# Substitutions in an antibody Fv directed at a Nif11 domain-containing protein

The target was a Nif11 domain-containing protein from Chlorobiaceae.

Target sequence: MSQDSAKLFLAQMKQDKELSDKIHNAATKEDRWTIIRQEGFDFTREELDHATVTELNHFERWNWEAKLLADWL

Starting Fv, numbered sequentially along each chain: VH: EVQLVQSGAEVKKPGESLKISCKGSGYTSTNFVDGWVRQMPGKGLEWMGIIDSGNSNTRYSPSFQGQVTISADKSITTAYLQWSSLKASDTAMYYCARETRVGDGWTFALWGQGTLVTVSS VL: DIVMTQTPLSSPVTLGQPASISCRSSQSLLLFNAVTGLSWLQQRPGQPPRLLIYEVSNRFSGVPDRFSGSGAGTDFTLKISRVEAEDVGVYYCMQDWQFPPTFGGGTKVEIK

Predicted starting complex, target first:
């Protein structure tokens, strides 16, 4: 698990609709974490939380943050 | 040194259109996130809306939705606030605020000098 | 919208004495268990707002060390250890945790 992996995940989520849709359409939080690891990412919830603050501008965070951090993971 | 410079004060009549500007100087990047803030005479600060110049996506605070248009021209690092039909209640000082990298995060650290808009019959 | 409640409304202070300003948010401003989206702005008479403190307690560049911020969760404080004449103005807390950013009602600091 690493901070860098969380940053790479967010970078790919901003640009990769297929990844975003795959995660959005998963049925459970457990399924979403499985997809994330299958895609080659390895990070904790805390590492993701920190990366959203450092890697996303205000507009980006506000547009998807509730779904990603509250409902999805 | 990065600065935000706003267009000059405006005196208008109700029903007239207006477009005011906020230009960044000293920038090395053309993409920016800019917000607009209203301060009515003798009152506090109200966030109006925000724009990402990279994709032109905008978002408006509920009380300003449909009341103004926010736009940007990233080639000259400029954001705009626009009314199609001014009302006397639009009389206020308008500030732009622009996010910048501060520490490891993003903060609205840059503020323009303000543009006073006076709308009177 | 997150409601920001500031007290006091006015803080008349003797030159060289401390001032303390309170800000309370209607919900936690802790972003993702990582950073708290709370800033303090200063607006001197006839001037635009100026960033003083970001992320609760970090002084912005060029801000004197007599300004300090503290707090957590929903309760925050700005302190001026020794008020100077140039500190006259209105101080606002601002949250950027969620859209739209919202401001406290302001606290006027003045020399008595």
């Amino acid at each position: 698990m690493s901070q860098d992996s969380a940053k790479l995940f967010l970078a790919q989520m901003k640009q990769d609709k297929e990844l975003s849709d795959k995660i959005h359409n998963a049925a459970t939080k457990e399924d979403r974490w499985t997809i994330i690891r299958q895609e080659g990412f390895d990070f904790t919830r805390e590492e993701l939380d920190h990366a959203t603050v450092t890697e996303l501008n205000h507009f980006e965070r506000w547009n998807w943050e509730a779904k990603l951090l509250a409902d999805w993971l | 040194e990065v600065q935000l410079v706003q267009s000059g004060a405006e005196v208008k009549k109700p029903g007239e259109s207006l477009k005011i500007s906020c230009k960044g100087s000293g920038y090395t990047s053309t993409n920016f996130v800019d917000g607009w803030v209203r301060q009515m005479p003798g009152k506090g600060l109200e966030w109006m809306g925000i724009i990402d110049s990279g994709n032109s996506n905008t978002r408006y605070s509920p009380s300003f939705q449909g009341q103004v248009t926010i736009s940007a021209d990233k080639s000259i690092t400029t954001a705009y606030l626009q009314w199609s039909s001014l009302k006397a209640s639009d009389t206020a000082m308008y500030y732009c605020a622009r996010e910048t990298r501060v520490g490891d995060g993003w903060t609205f650290a840059l503020w323009g000098q303000g543009t006073l808009v006076t709308v009177s019959s | 919208d997150i409601v920001m409640t500031q007290t006091p409304l006015s803080s008349p202070v003797t030159l060289g004495q401390p001032a303390s300003i309170s800000c309370r948010s209607s919900q936690s401003l802790l972003l993702f268990n990582a950073v708290t989206g709370l800033s303090w702005l200063q607006q001197r008479p006839g001037q635009p707002p100026r960033l003083l403190i970001y992320e609760v307690s970090n002084r912005f560049s060029g801000v004197p060390d007599r300004f300090s911020g503290s707090g957590a969760g929903t309760d925050f404080t700005l302190k001026i250890s020794r008020v100077e004449a140039e500190d006259v103005g209105v101080y606002y807390c601002m949250q950027d945790w969620q859209f739209p950013p919202t401001f406290g009602g302001g606290t006027k600091v003045e020399i008595k």

All structures and binding changes described here were predicted by computation, not observed in experiments.

## Trial 1

Set against the starting Fv, VH T107→N/VL A34→I showed superior predicted binding and became the template. In CDR-L1, alanine had touched only target H50, whereas isoleucine also reached D49 and V53 on the same helix. VH 107 gave up a marginal contact with target H58. Broader coverage of the helix may explain the gain, although neither substitution was tested alone.

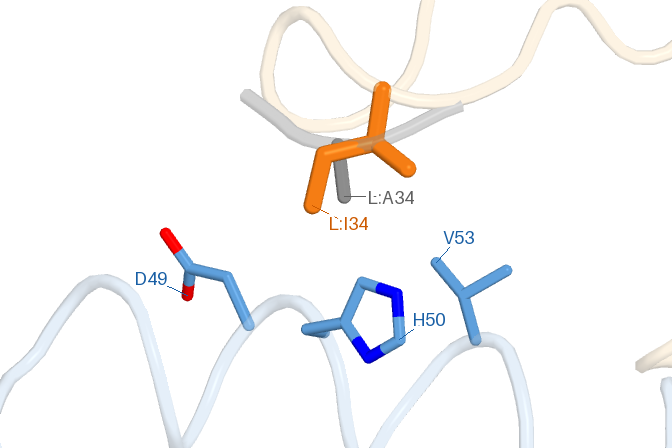
VL A34→I, with the old side chain gray, the new one orange, and target D49, H50 and V53 blue. Dashes in these pictures mark polar contacts in a single prediction; the text counts only contacts that most of the models share.

## Trial 2

With VH I50→L/VH E99→R, the Fv was predicted to bind far more loosely than the template. VH I50 had rested against target F59 and W62, while VH E99 in CDR-H3 hydrogen-bonded to the backbone and side chain of target H58. Arginine probably could not replace this hydrogen-bond acceptor, but the variant could not be placed reliably on the target.

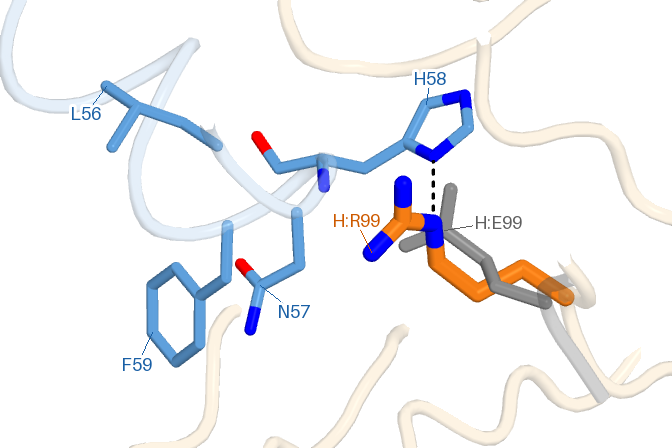
VH E99→R with target L56, N57, H58 and F59.

## Trial 3

In the model, VL L31→K/VL F32→R appeared to compromise binding. VL F32 had lain across target D49, T52, V53 and L69. Arginine lost that packing and brought a positive charge near target R45, while VL 31 lost its contact with target E65. Both poorer packing and repulsion plausibly contributed.

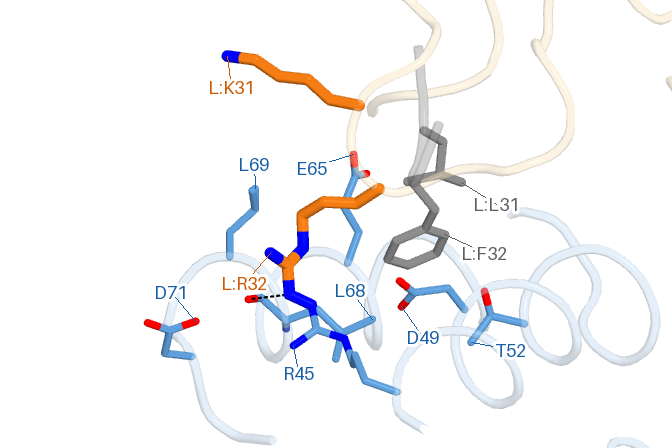
VL L31→K/VL F32→R with target R45, D49, T52, E65 and L69.

## Trial 4

Engineered into the template, VH N57→R/VL D96→M preserved predicted binding and was not retained. VH 57 still touched target F59. In CDR-L3, methionine lost the aspartate's hydrogen bond to target H58 but stayed packed against it. New backbone bonds from VL M96 and W97 to target R61 may have compensated.

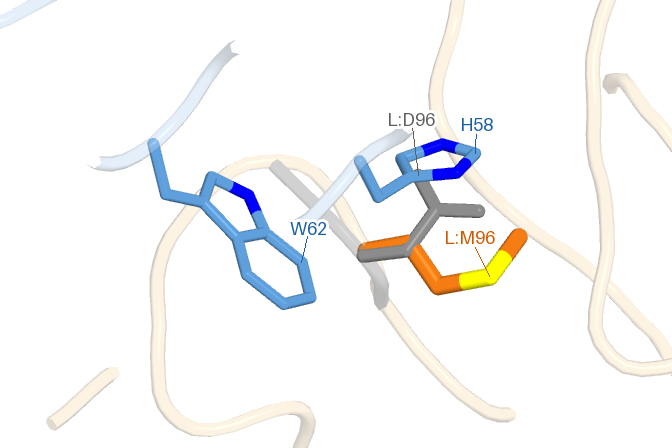
VL D96→M with target H58 and W62.

## Trial 5

Compared with the template, VL D96→N/VL F99→T showed far inferior computed binding. Both new residues hydrogen-bonded to target H58. However, target W62 lost its backbone bond from VL 96 and its packing with VH F108 and VL P101. Although threonine still touched this tryptophan, the enclosure around it seemed to have loosened.

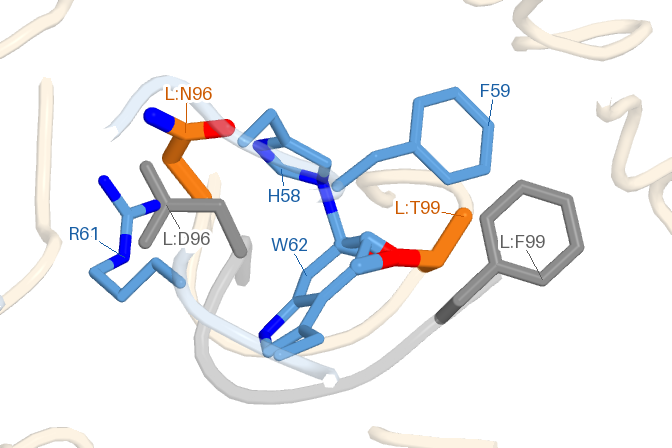
VL D96→N/VL F99→T with target H58, F59, R61 and W62.

## Trial 6

With VH E99→S/VL I34→N, the Fv was expected to bind much like the template, which stayed unchanged. Serine kept a hydrogen bond to the target H58 side chain but not its backbone, and asparagine made no lasting contact. New bonds from VH W106 to target L56 and H58 may have offset these losses.

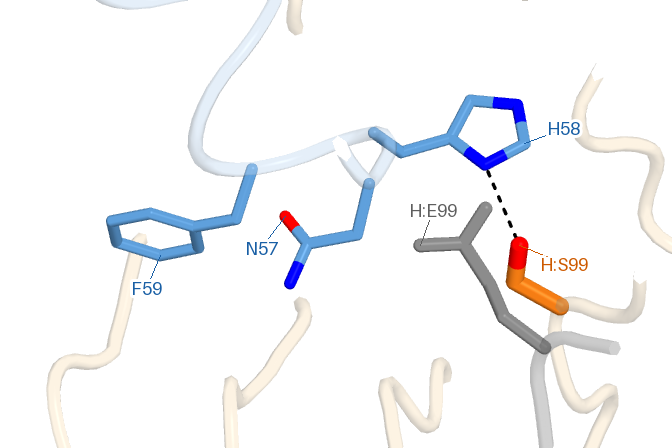
VH E99→S with target N57, H58 and F59.

## Trial 7

By prediction, VH E99→D/VH G105→L boosted binding, and the pair entered the template. The shorter aspartate kept both hydrogen bonds to target H58, while leucine only grazed target V53. VH W106 gained a bond to the target T54 backbone, and VL F32 reached target L68. The benefit may therefore have come from better seating of the loops.

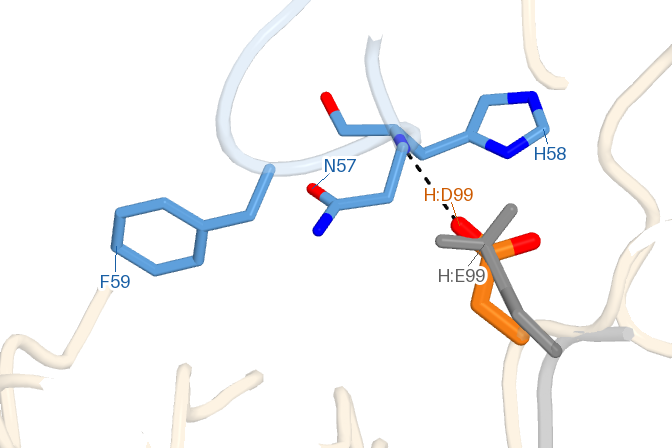
VH E99→D with target N57, H58 and F59.

## Trial 8

Introduced into the template, VH R59→K/VH D104→L greatly loosened modelled binding. Lysine in CDR-H2 kept the contact with target F59 and added a hydrogen bond to N63, while VH 104 remained at the fringe of target V53 and T54. VH W106 lost its bond to target T54, but the contacts hardly explained so large a decline.

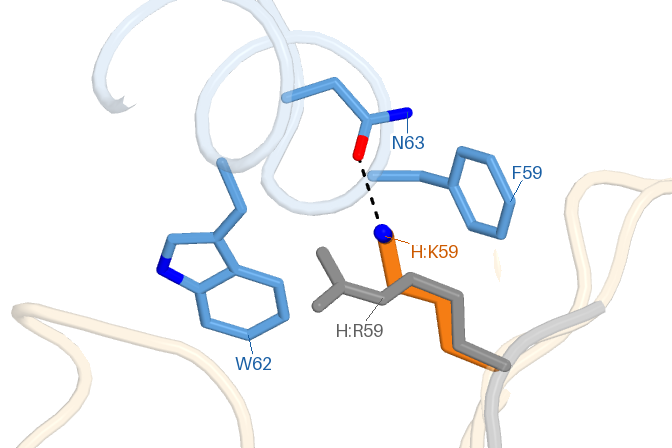
VH R59→K with target F59, W62 and N63.

## Trial 9

Measured against the template by computation, VH D99→E/VH W106→Y had inferior predicted binding. The restored glutamate still bonded to target H58. Tyrosine covered target L56 and N57 as tryptophan had, but lacked its hydrogen bond to the target T54 backbone. That bond had also been absent with glutamate just before trial 7, so either substitution could have been responsible.

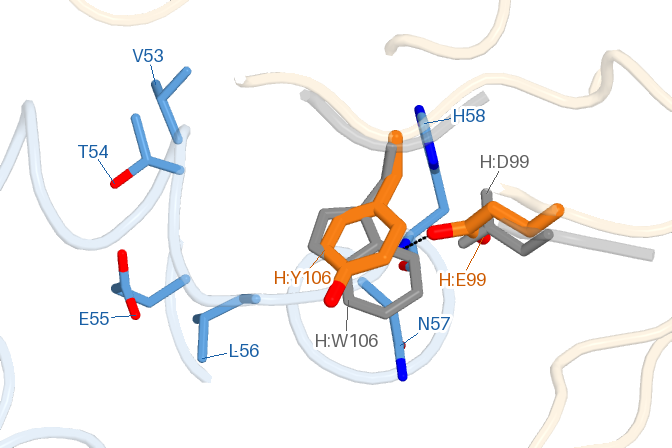
VH D99→E/VH W106→Y with target T54, L56, N57 and H58.

## Trial 10

With VH V33→T/VL D96→W, the Fv was predicted to bind more loosely. Threonine in CDR-H1 exchanged packing against target N57 for a hydrogen bond. Target H58, however, lost its side-chain hydrogen bonds to both VL 96 and VH D99, suggesting that the bulky tryptophan disturbed the histidine's polar surroundings.

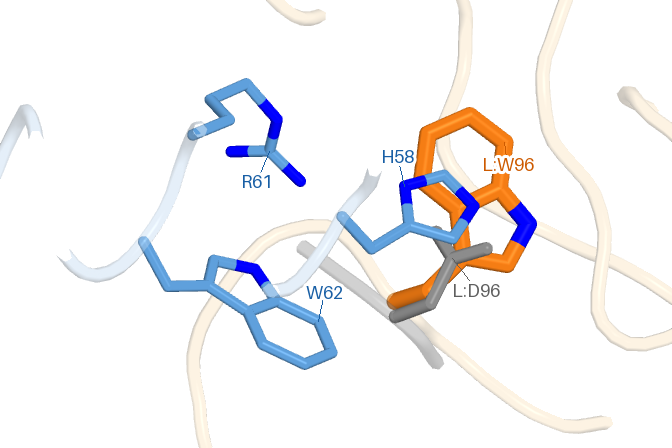
VL D96→W with target H58, R61 and W62.

## Trial 11

In the model, VH D99→H/VL F32→Y appeared to compromise binding severely. Histidine lost the aspartate's bond to the target H58 backbone. Tyrosine still met target D49, T52 and V53 but no longer E65, L68 or L69, perhaps because its hydroxyl fitted poorly near the leucines. Either loss could have mattered.

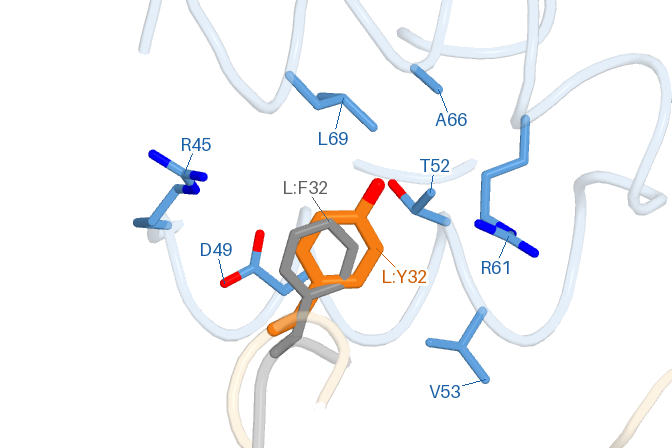
VL F32→Y with target D49, T52, V53 and L69.

## Trial 12

Built into the template, VH D104→N/VL F99→I loosened predicted binding. VH 104 stayed peripheral, while isoleucine kept the contact with target W62 and added target F59. VL F32 slipped away from target T52. The contacts offered no clear explanation, though a flat ring may suit the target tryptophan better than a branched chain.

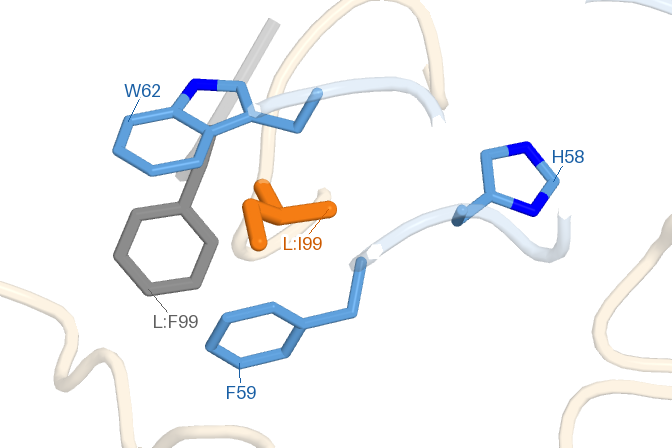
VL F99→I with target H58, F59 and W62.

## Trial 13

Set beside the template, VH R59→M/VL F32→W was inferior in computed binding. Methionine retained target F59 and also touched W62. Tryptophan, like tyrosine before it, lost target E65, L68 and L69, suggesting that a larger ring could not bridge the two helical segments as phenylalanine did.

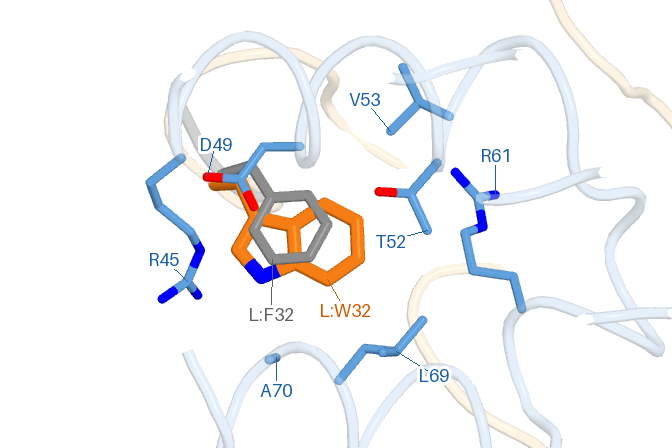
VL F32→W with target D49, T52, V53 and L69.

## Trial 14

With VH V33→L/VL I34→V, the Fv was expected to bind far more loosely. Valine kept the contacts with target D49 and H50, and leucine added target H58 to N57 and F59. Elsewhere, VH I50 lost target F59, VL F32 lost target L68, and VL D96 lost its backbone bond to target R61. Crowding by leucine may have shifted the interface.

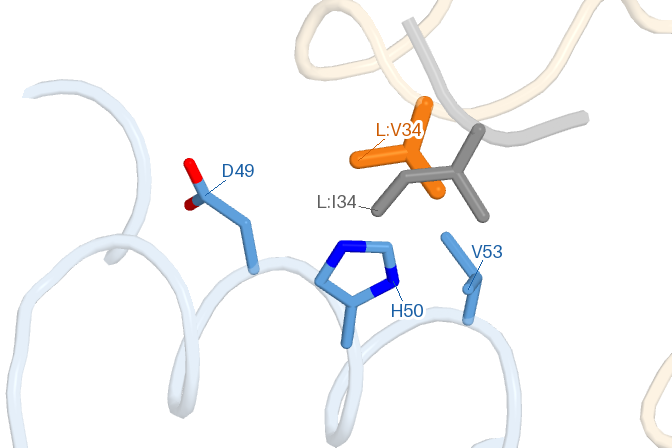
VL I34→V with target D49, H50 and V53.

## Trial 15

By prediction, VL G37→L/VL Q98→M boosted binding, and both substitutions joined the template. Leucine brushed target R61, where glycine had made no lasting contact, and methionine remained at the edge of target W62 and E65. The effect was possibly indirect: VH L105 settled against target V53 and the VL W97 backbone bonded to target R61, although VH W106 lost its bond to target T54.

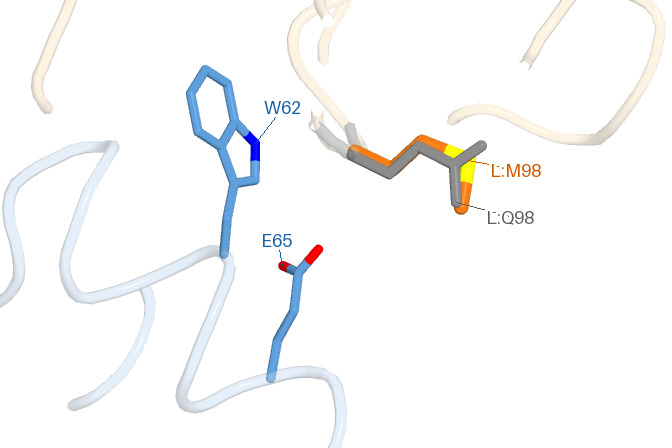
VL Q98→M with target W62 and E65.

## Trial 16

Engineered into the template, VH R59→N/VL L31→R greatly loosened modelled binding. Asparagine preserved a hydrogen bond to target N63 but lost the packing against F59. VL L31 had lain against target R61 and E65; arginine formed a salt bridge with the glutamate but approached the like charge of R61. Repulsion and lost packing apparently outweighed the ion pair.

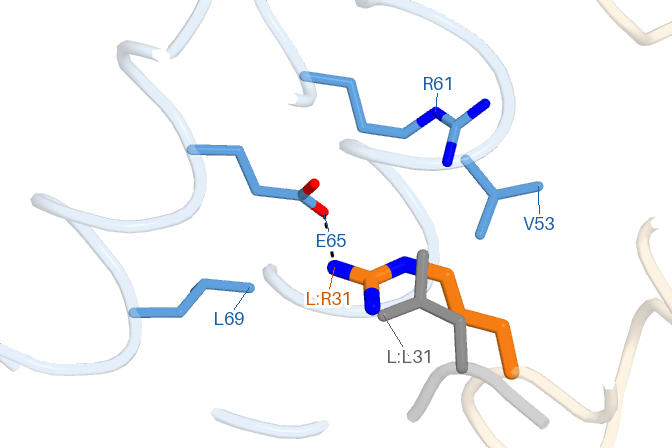
VL L31→R with target V53, R61, E65 and L69.

## Trial 17

Compared with the template, VH N57→G/VL M98→Q showed inferior predicted binding. Glycine removed most of the contact with target F59, and the restored glutamine only skimmed target W62. VL F32 also lost target E65, and VL I34 lost target V53. Because the reversion was paired, it did not establish methionine's own contribution.

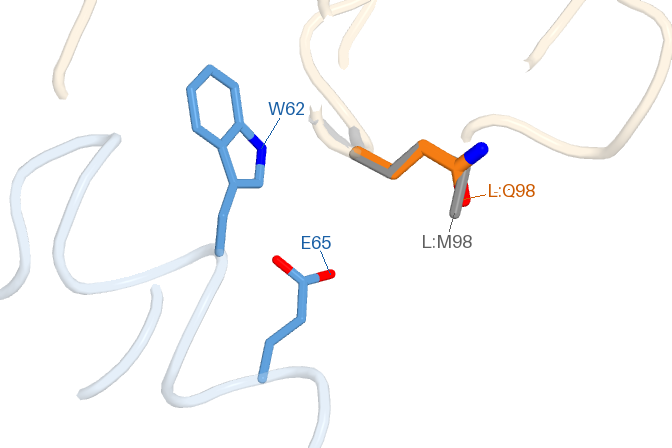
VL M98→Q with target W62 and E65.

## The resulting design

The best design was that of trial 15, carrying VH E99→D/G105→L/T107→N and VL A34→I/G37→L/Q98→M. Its predicted binding was far better than that of the starting Fv.

Final Fv: VH: EVQLVQSGAEVKKPGESLKISCKGSGYTSTNFVDGWVRQMPGKGLEWMGIIDSGNSNTRYSPSFQGQVTISADKSITTAYLQWSSLKASDTAMYYCARDTRVGDLWNFALWGQGTLVTVSS VL: DIVMTQTPLSSPVTLGQPASISCRSSQSLLLFNIVTLLSWLQQRPGQPPRLLIYEVSNRFSGVPDRFSGSGAGTDFTLKISRVEAEDVGVYYCMQDWMFPPTFGGGTKVEIK

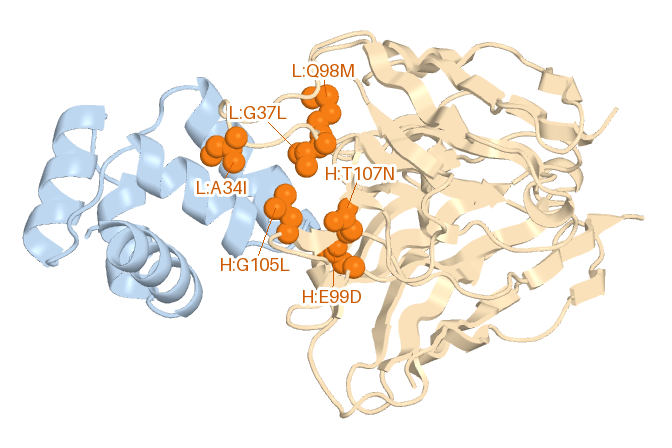
The final complex, with the target pale blue, the Fv pale orange, and side chains differing from the start as orange spheres.

## What the predictions favored

Since all substitutions came in pairs, preferences at single positions were inferred. Around target H58, the predictions favored compact hydrogen-bond acceptors, with aspartate at both VH 99 and VL 96. Serine at VH 99 and methionine at VL 96 were tolerated in their respective pairs.

Target F59 and W62 called for close packing, supplied by VH V33, I50, N57, R59 and F108 and by VL F99 and P101. VH W106 covered the neighboring target loop at L56 and N57.

Along the target helices, the predictions favored a nonpolar CDR-L1. Phenylalanine at VL 32 spanned target D49 and L69, supported by leucine at VL 31 and, less strictly, isoleucine at VL 34. Nonpolar residues at VH 105, VL 37 and VL 98 also accompanied gains.

The predictions argued against positive charges at VL 31 and 32, near target R61 and R45, and against arginine or histidine at VH 99 and asparagine or tryptophan at VL 96. They also disfavored larger rings at VL 32, extra bulk at VH 33, and every tested replacement of VH R59, VH D104 or VL F99.